Researcher: The starting design is an 80-residue minibinder against a dirigent protein from Pentapetalae.

Target: MMADDPLTEGPDPNSKPVGRAQGIYGSAGQNELALIMAMNFDFTDGIYNGSCISLLGKNPAMNPVREMPIVGGTGLFRFARGYAIAQTYWLDVTTGDAIVGYNVTVAH

Starting design: QEFSRDENGNVRISRIRLFQQQHDRELVLRMLKFLAKRFDSSPIQALIEAFESGDGEKANINPEEFQALLQALAEAEANQ

In silico complex, binder last:
Amino acid sequence: MMADDPLTEGPDPNSKPVGRAQGIYGSAGQNELALIMAMNFDFTDGIYNGSCISLLGKNPAMNPVREMPIVGGTGLFRFARGYAIAQTYWLDVTTGDAIVGYNVTVAH
Amino acid sequence: QEFSRDENGNVRISRIRLFQQQHDRELVLRMLKFLAKRFDSSPIQALIEAFESGDGEKANINPEEFQALLQALAEAEANQ
């Protein structure tokens, strides 16, 4: 499965865009829904424009709140290490659309 | 090879809040199928059938009911 989704400043779909979430994920669990996720937070606007934060790890997507590691970045985020706390703010099960919030903490 | 440092010599730490406008029908379908197997839920089966046929308007589920199913799954995993 591949993703190329807008990143915004707030949970409202009309919030100001700041970049794109681009990545891949696949199911790795035999008896649970667990994803292996590689995602780039690619900034295209604002003070981080032109820089990228990269995430790689297990995503237990069924959990309301989950943690994934930040493994690096580019530009302003060279040598970045840290973590992201992901939360599903909103989910429309009829369309497959969701709003996923990330609180990203990085040392860089 | 080293972290950058701020004007006081401390390691720079940024805290950034981002929101992904996720569009992934396949992921949602896999979540629904997992829930239907685990909880033997007829409303979830109806959503799957509507989703696969492209008739999603007839398969509305109360958002609170869906969150309750996710909560129940998280509790079941914690009790293993």

How does it sit?

Modeller: All structures and binding changes here are computed, coming from a prediction of each variant's interface rather than from measurement. The binder's strand, residues 13 to 24, pairs through backbone hydrogen bonds with the target's strand from G96 to V106, and also with target P6 and T8. Binder I16 and L18 meet a hydrophobic patch of target L7, F41, F43, Y48 and F77. The binder's helices cover target L33, L35, M62 and L91 to T95, while its N-terminal loop lies by target H108.

Researcher: The first trial is Q to E at position 20. What happens?

Modeller: The prediction is essentially unchanged, so the starting design remains the parent sequence, the one we build on. This strand residue keeps its hydrogen bonds to target V100 and Y102, but trades the one to target D5 for a nearby like charge, apparently at little net cost.

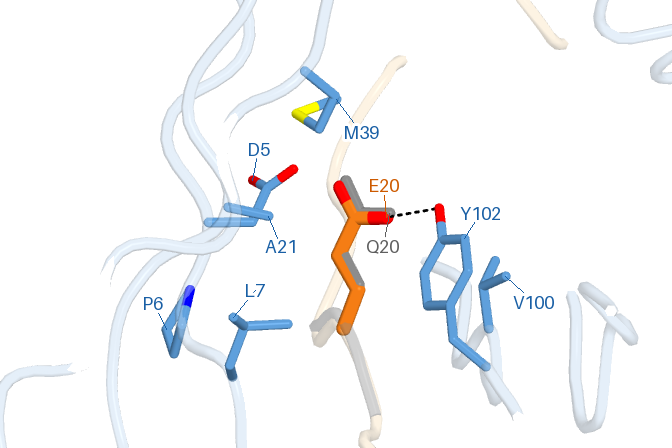
Q to E at position 20, with the old side chain gray, the new one orange and target residues, including D5, V100 and Y102, blue. In every panel, a dashed line is a polar contact in that particular model; the text follows the consensus of the predictions, so the two can differ.

Researcher: What about L to I at position 18, Q to N at 21 and F to R at 34?

Modeller: That is a predicted loss, and it is dropped. The variant cannot be placed reliably, so its contacts offer no explanation. In the parent sequence, these positions meet the target's hydrophobic patch, its P6 and I99, and its N31 and E32, respectively.

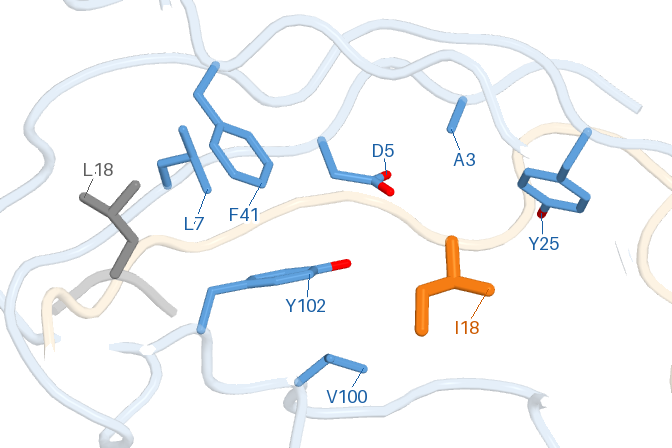
L to I at position 18, laid onto the earlier design's pose, near target L7, F41 and Y102.

Researcher: And E to L at position 2, F to S at 19 and D to G at 24?

Modeller: It comes out behind in the prediction, again with uncertain docking, and is set aside. Binder E2 only grazed target F79, but F19 lay against target E9 to P11, Y89, I99 and G101, and D24 hydrogen-bonded to target Y25. Removing those two strand side chains could plausibly cost the fit.

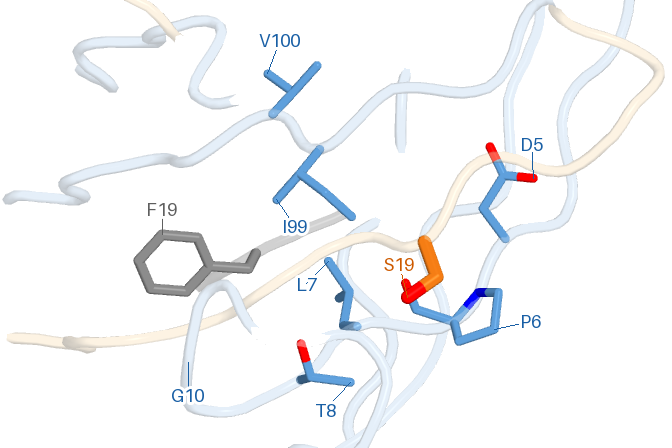
F to S at position 19, laid onto the earlier design's pose, near target T8, G10 and I99.

Researcher: How do I to M at position 13 and Q to R at 21 fare?

Modeller: They finish about level by the score and are not kept. The methionine touches target V106 as well as A107. The long arginine leaves target I99 and hydrogen-bonds to T8 and the backbone of G10 to D12. Extra contacts need not improve a prediction.

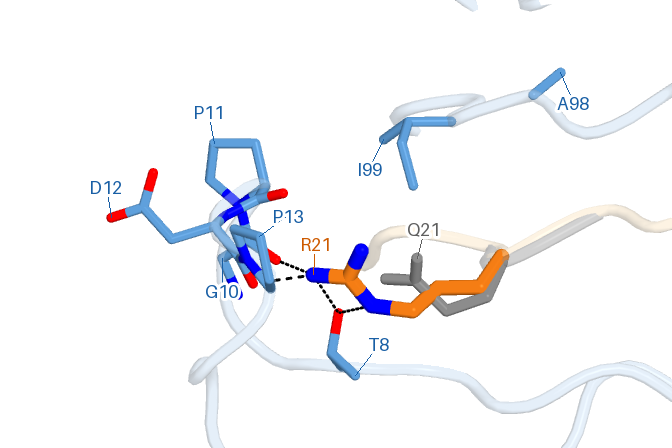
Q to R at position 21, with target T8, G10, P11, D12 and I99.

Researcher: Take L to I at position 18, F to L at 34 and F to Y at 51.

Modeller: A predicted gain, and this becomes the parent sequence. Binder I18 keeps the leucine's contacts with target L7, F41 and F43, and its neighbour I16 now reaches F43 too. In the first helix, L34 shifts from target N31 toward the hydrophobic L33. In the second, Y51 stays on target V93 but leaves T94 and T95. The aliphatic side chains may fit better, though no mutation can be credited alone.

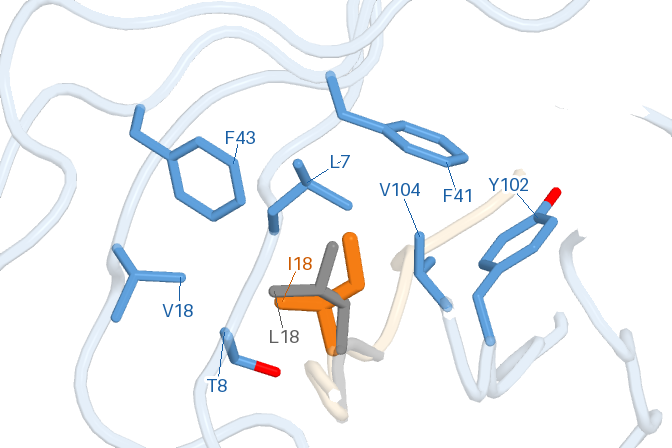
L to I at position 18, with target L7, F41, F43 and Y102.

Researcher: What does F to H at position 19 do?

Modeller: The modelled interaction gets weaker, so F19 stays. Histidine adds hydrogen bonding to the backbone of target T8 and E9 but loses contact with I99. I infer that phenylalanine's nonpolar ring suits this spot beside target P11 and I99 better than a smaller, polar one.

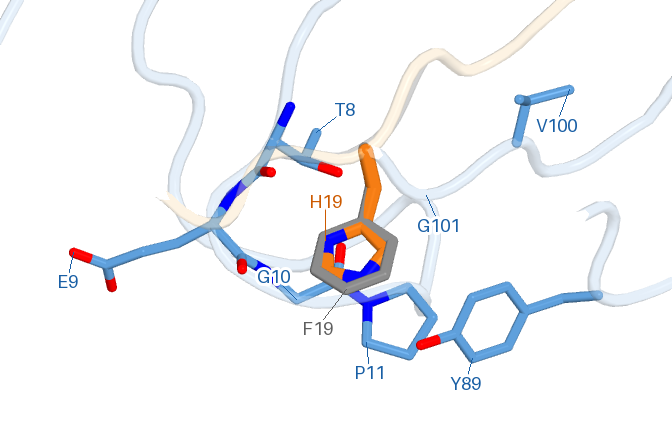
F to H at position 19, with target T8, E9, P11 and Y89.

Researcher: Next is R to L at position 15, L to F at 27 and E to D at 77.

Modeller: That is a large predicted loss, and it is discarded. No dependable binding arrangement emerges. Binder R15 only skimmed target V104 and T105, and E77 had no consistent partner, whereas L27 rested on target L33 and L35. A bulky ring might crowd that site, but the cause is unresolved.

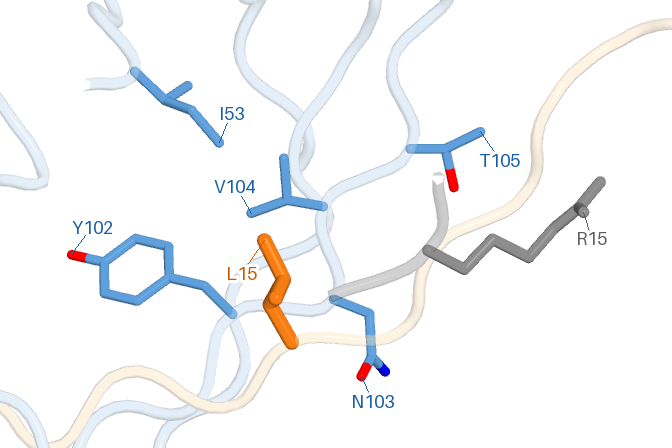
R to L at position 15, laid onto the earlier design's pose, near target V104 and T105.

Researcher: And G to P at position 56?

Modeller: It is far superior by the score and becomes the parent sequence. The glycine, in a binder loop, made no lasting contact. Proline settles against target T94, as does binder E57, and binder R25 gains a hydrogen bond to the backbone of target T95. Proline restricts backbone motion, so it may hold the loop in a shape that suits this target turn.

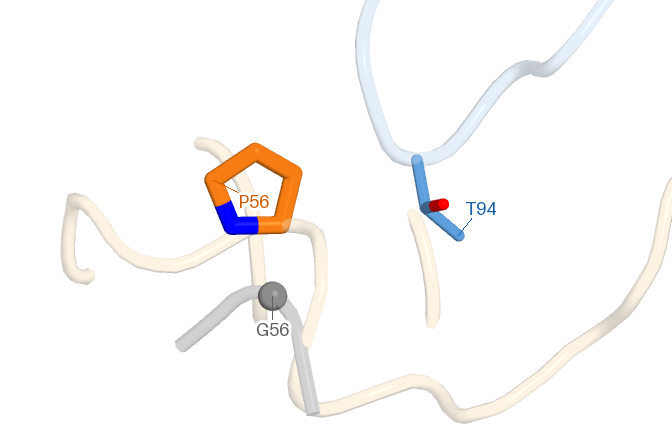
G to P at position 56, with target T94.

Researcher: What about Q to K at position 22, D to A at 24 and Y to V at 51?

Modeller: This is expected to be a much weaker binder and is not retained. K22 keeps the glutamine's contacts with target A98. A24 keeps its backbone pairing but loses target M1 and the hydrogen bond to Y25. V51 touches target T94, giving up the tyrosine's contact and hydrogen bond with V93. Either shortened side chain could be responsible, as could the new charge.

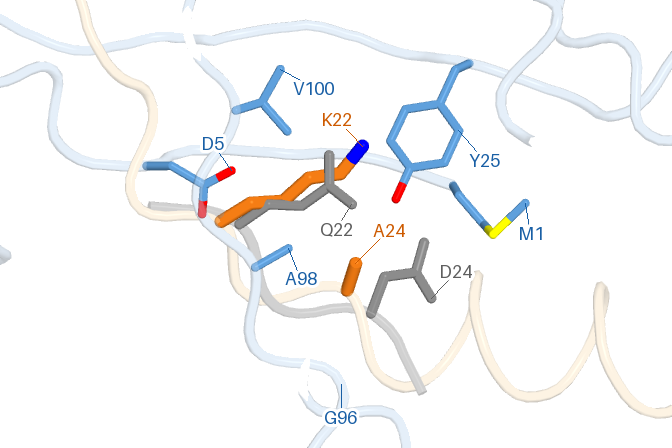
Q to K at position 22 and D to A at 24, with target M1, Y25, G96 and A98.

Researcher: Does V to I at position 11 matter?

Modeller: The prediction hardly moves, and V11 stays. Both side chains merely brush target A107 from the binder's loop, so the extra carbon seems to have little to engage.

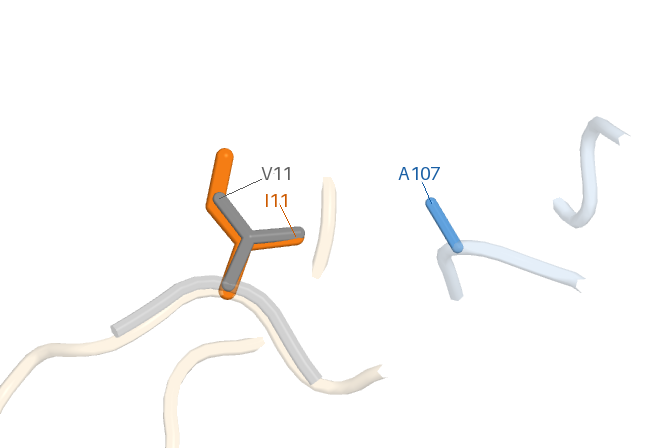
V to I at position 11, with target A107.

Researcher: How about F to Y at position 19 with R to P at 25?

Modeller: The pair is inferior by the score and is dropped. Y19 keeps most of the phenylalanine's contacts but loses target Y89 and a hydrogen bond to T8. P25, in the first helix, loses the arginine's hydrogen bond to target T95 and sits only loosely there. Both changes could contribute.

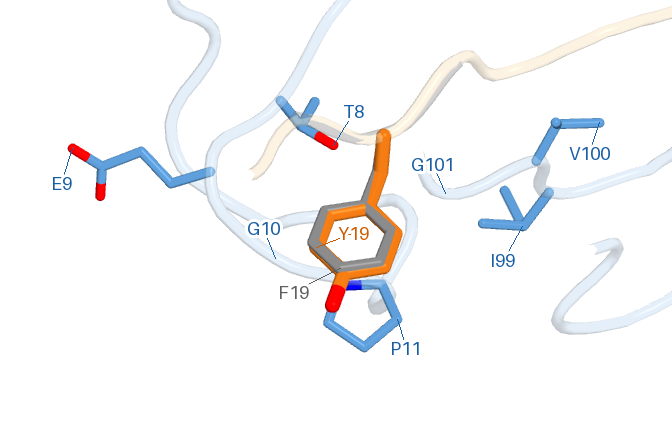
F to Y at position 19, with target T8, P11, I99 and G101.

Researcher: Consider V to N at position 11 and L to I at 35.

Modeller: The modelled interaction weakens, so neither is kept. N11 loses the faint contact with target A107, while I35 still meets target M62. Elsewhere, binder F3 leaves target A107 and binder P56 leaves target T94, so small shifts across the interface may explain it.

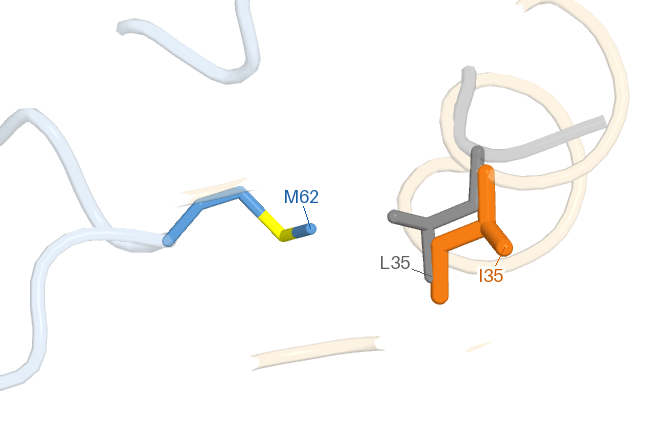
L to I at position 35, with target M62.

Researcher: And L to V at position 27?

Modeller: There is no clear predicted change, and L27 stays. The shorter valine keeps target L33 but no longer reaches L35, suggesting that this last contact is dispensable.

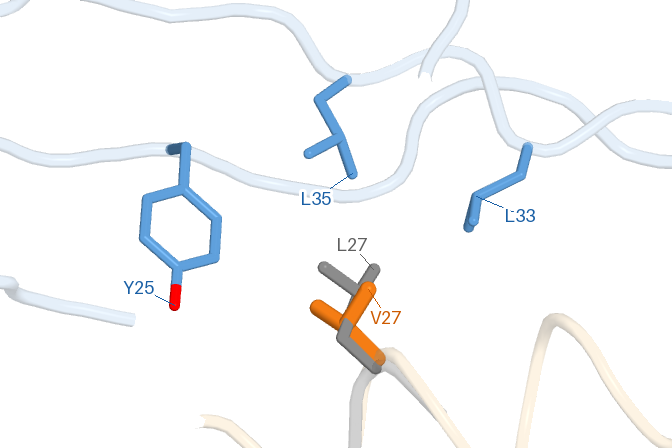
L to V at position 27, with target Y25, L33 and L35.

Researcher: What follows from Q to G at position 1 and R to Y at 15?

Modeller: A predicted loss, leaving the parent sequence as it is. Glycine gives up the binder terminus's contact with target F79, while tyrosine lies against target T105 more closely than arginine did. The contacts do not show which mutation is costly.

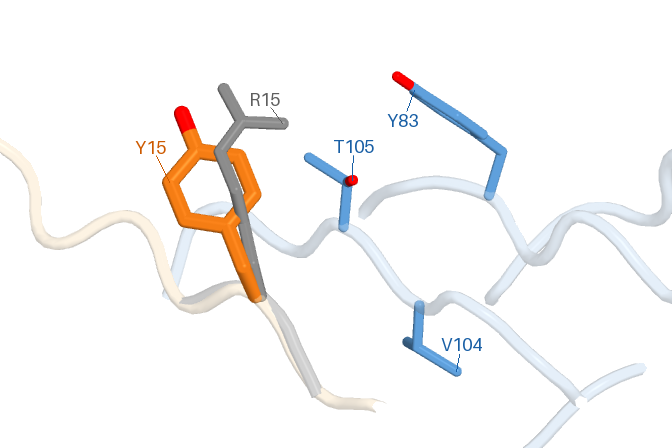
R to Y at position 15, with target Y83, V104 and T105.

Researcher: What of Q to H at position 1, L to I at 27 and L to F at 34?

Modeller: This comes out far behind in the prediction and is set aside. H1 still touches target F79, but I27 moves from target L33 and L35 to Y25, and F34 trades target N31 and L33 for M62. Binder S4 and R12 also lose hydrogen bonds to target H108. The helix may seat differently, with effects reaching the far end of the interface.

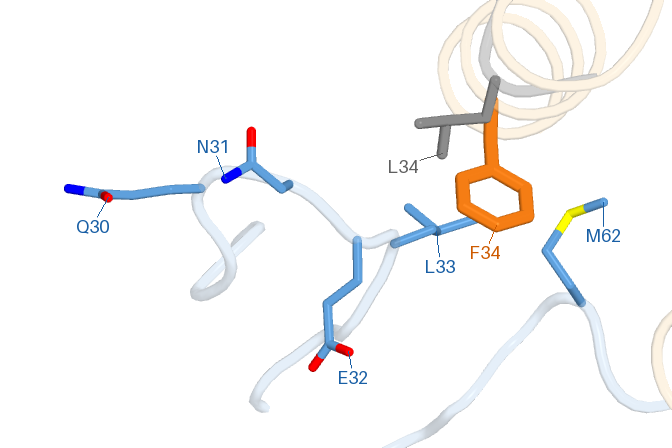
L to F at position 34, with target N31, E32, L33 and M62.

Researcher: How do R to N at position 12 and L to M at 35 compare?

Modeller: The variant is expected to be a weaker binder and is dropped. In the loop, N12 keeps its backbone hydrogen bond to target H108 but loses the arginine's other contact with it. M35 still meets target M62, and binder P63 leaves target D92. These modest changes give no clear cause.

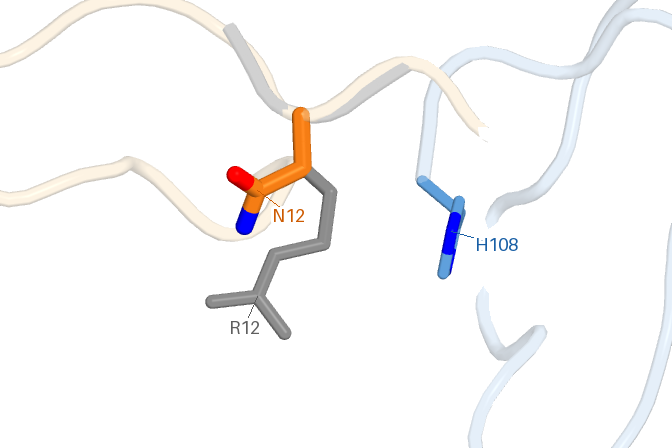
R to N at position 12, with target H108.

Researcher: And Q to F at position 1 with F to Y at 66?

Modeller: It is inferior by the score, so neither carries forward. F1 still meets target F79, and Y66, in the third helix, still meets target V93. Binder P63 again loses target D92, but otherwise the contacts say little.

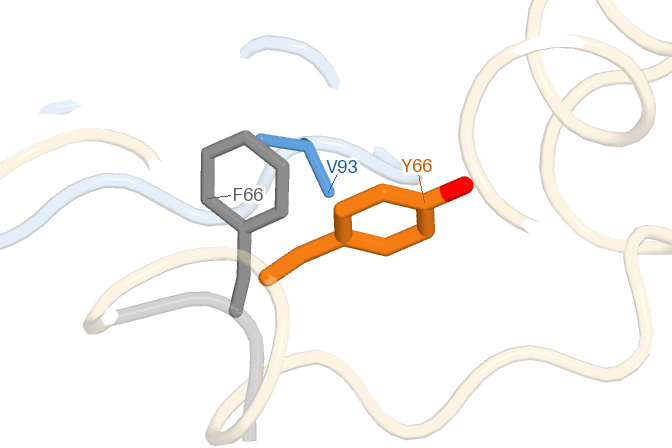
F to Y at position 66, with target V93.

Researcher: What about R to P at position 12 and A to Q at 74?

Modeller: The modelled interaction gets stronger, and this becomes the parent sequence. P12 keeps only the backbone hydrogen bond to target H108, and binder V11 now rests on target A107. Position 74, in the third helix, has no steady partner before or after. Asparagine at 12 kept the same bond, so proline's rigidity may be what helps, though the glutamine's share is unknown.

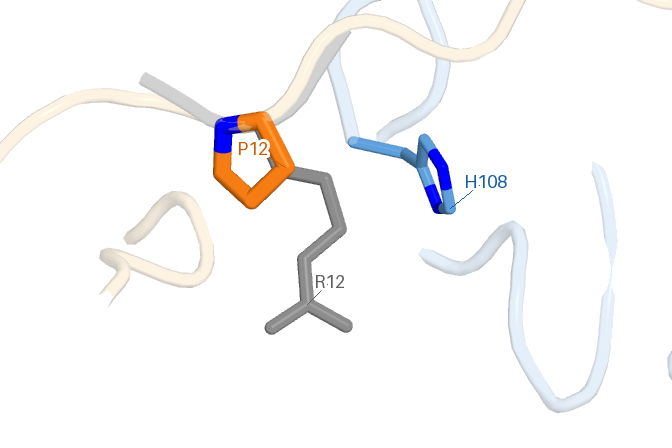
R to P at position 12, with target H108.

Researcher: Which design is best overall?

Modeller: That one, far ahead of the start in the prediction and with a confidently modelled interface. It carries P12, I18, L34, Y51, P56 and Q74.

Final design: QEFSRDENGNVPISRIRIFQQQHDRELVLRMLKLLAKRFDSSPIQALIEAYESGDPEKANINPEEFQALLQALQEAEANQ

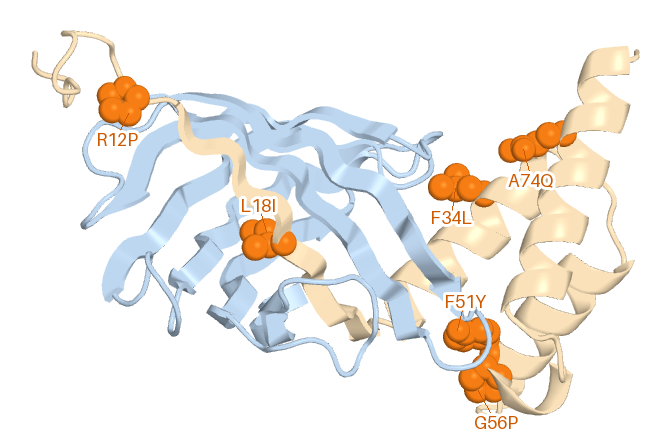
The whole final complex, target pale blue and binder pale orange, with side chains that differ from the start as orange spheres.

Researcher: So what does this target want from a binder?

Modeller: The predictions favor a strand paired along target G96 to V106, with aliphatic binder residues at 16 and 18 against the target's hydrophobic patch, phenylalanine at 19, and D24 hydrogen-bonding to target Y25. On the helices, they favor nonpolar side chains at 27, 31, 34 and 35 over target L33 and M62, and tyrosine at 51 by target V93. Proline at binder 56, against target T94, is the clearest single predicted gain, and proline at 12 may help similarly. Binder positions 13, 20 and 21 tolerate some change.

The predictions argue against a more polar residue at 19. More tentatively, since these came in combinations, they disfavor trimming 24 or 51, proline at 25, a ring at 27, and replacing leucine at 34 or 35.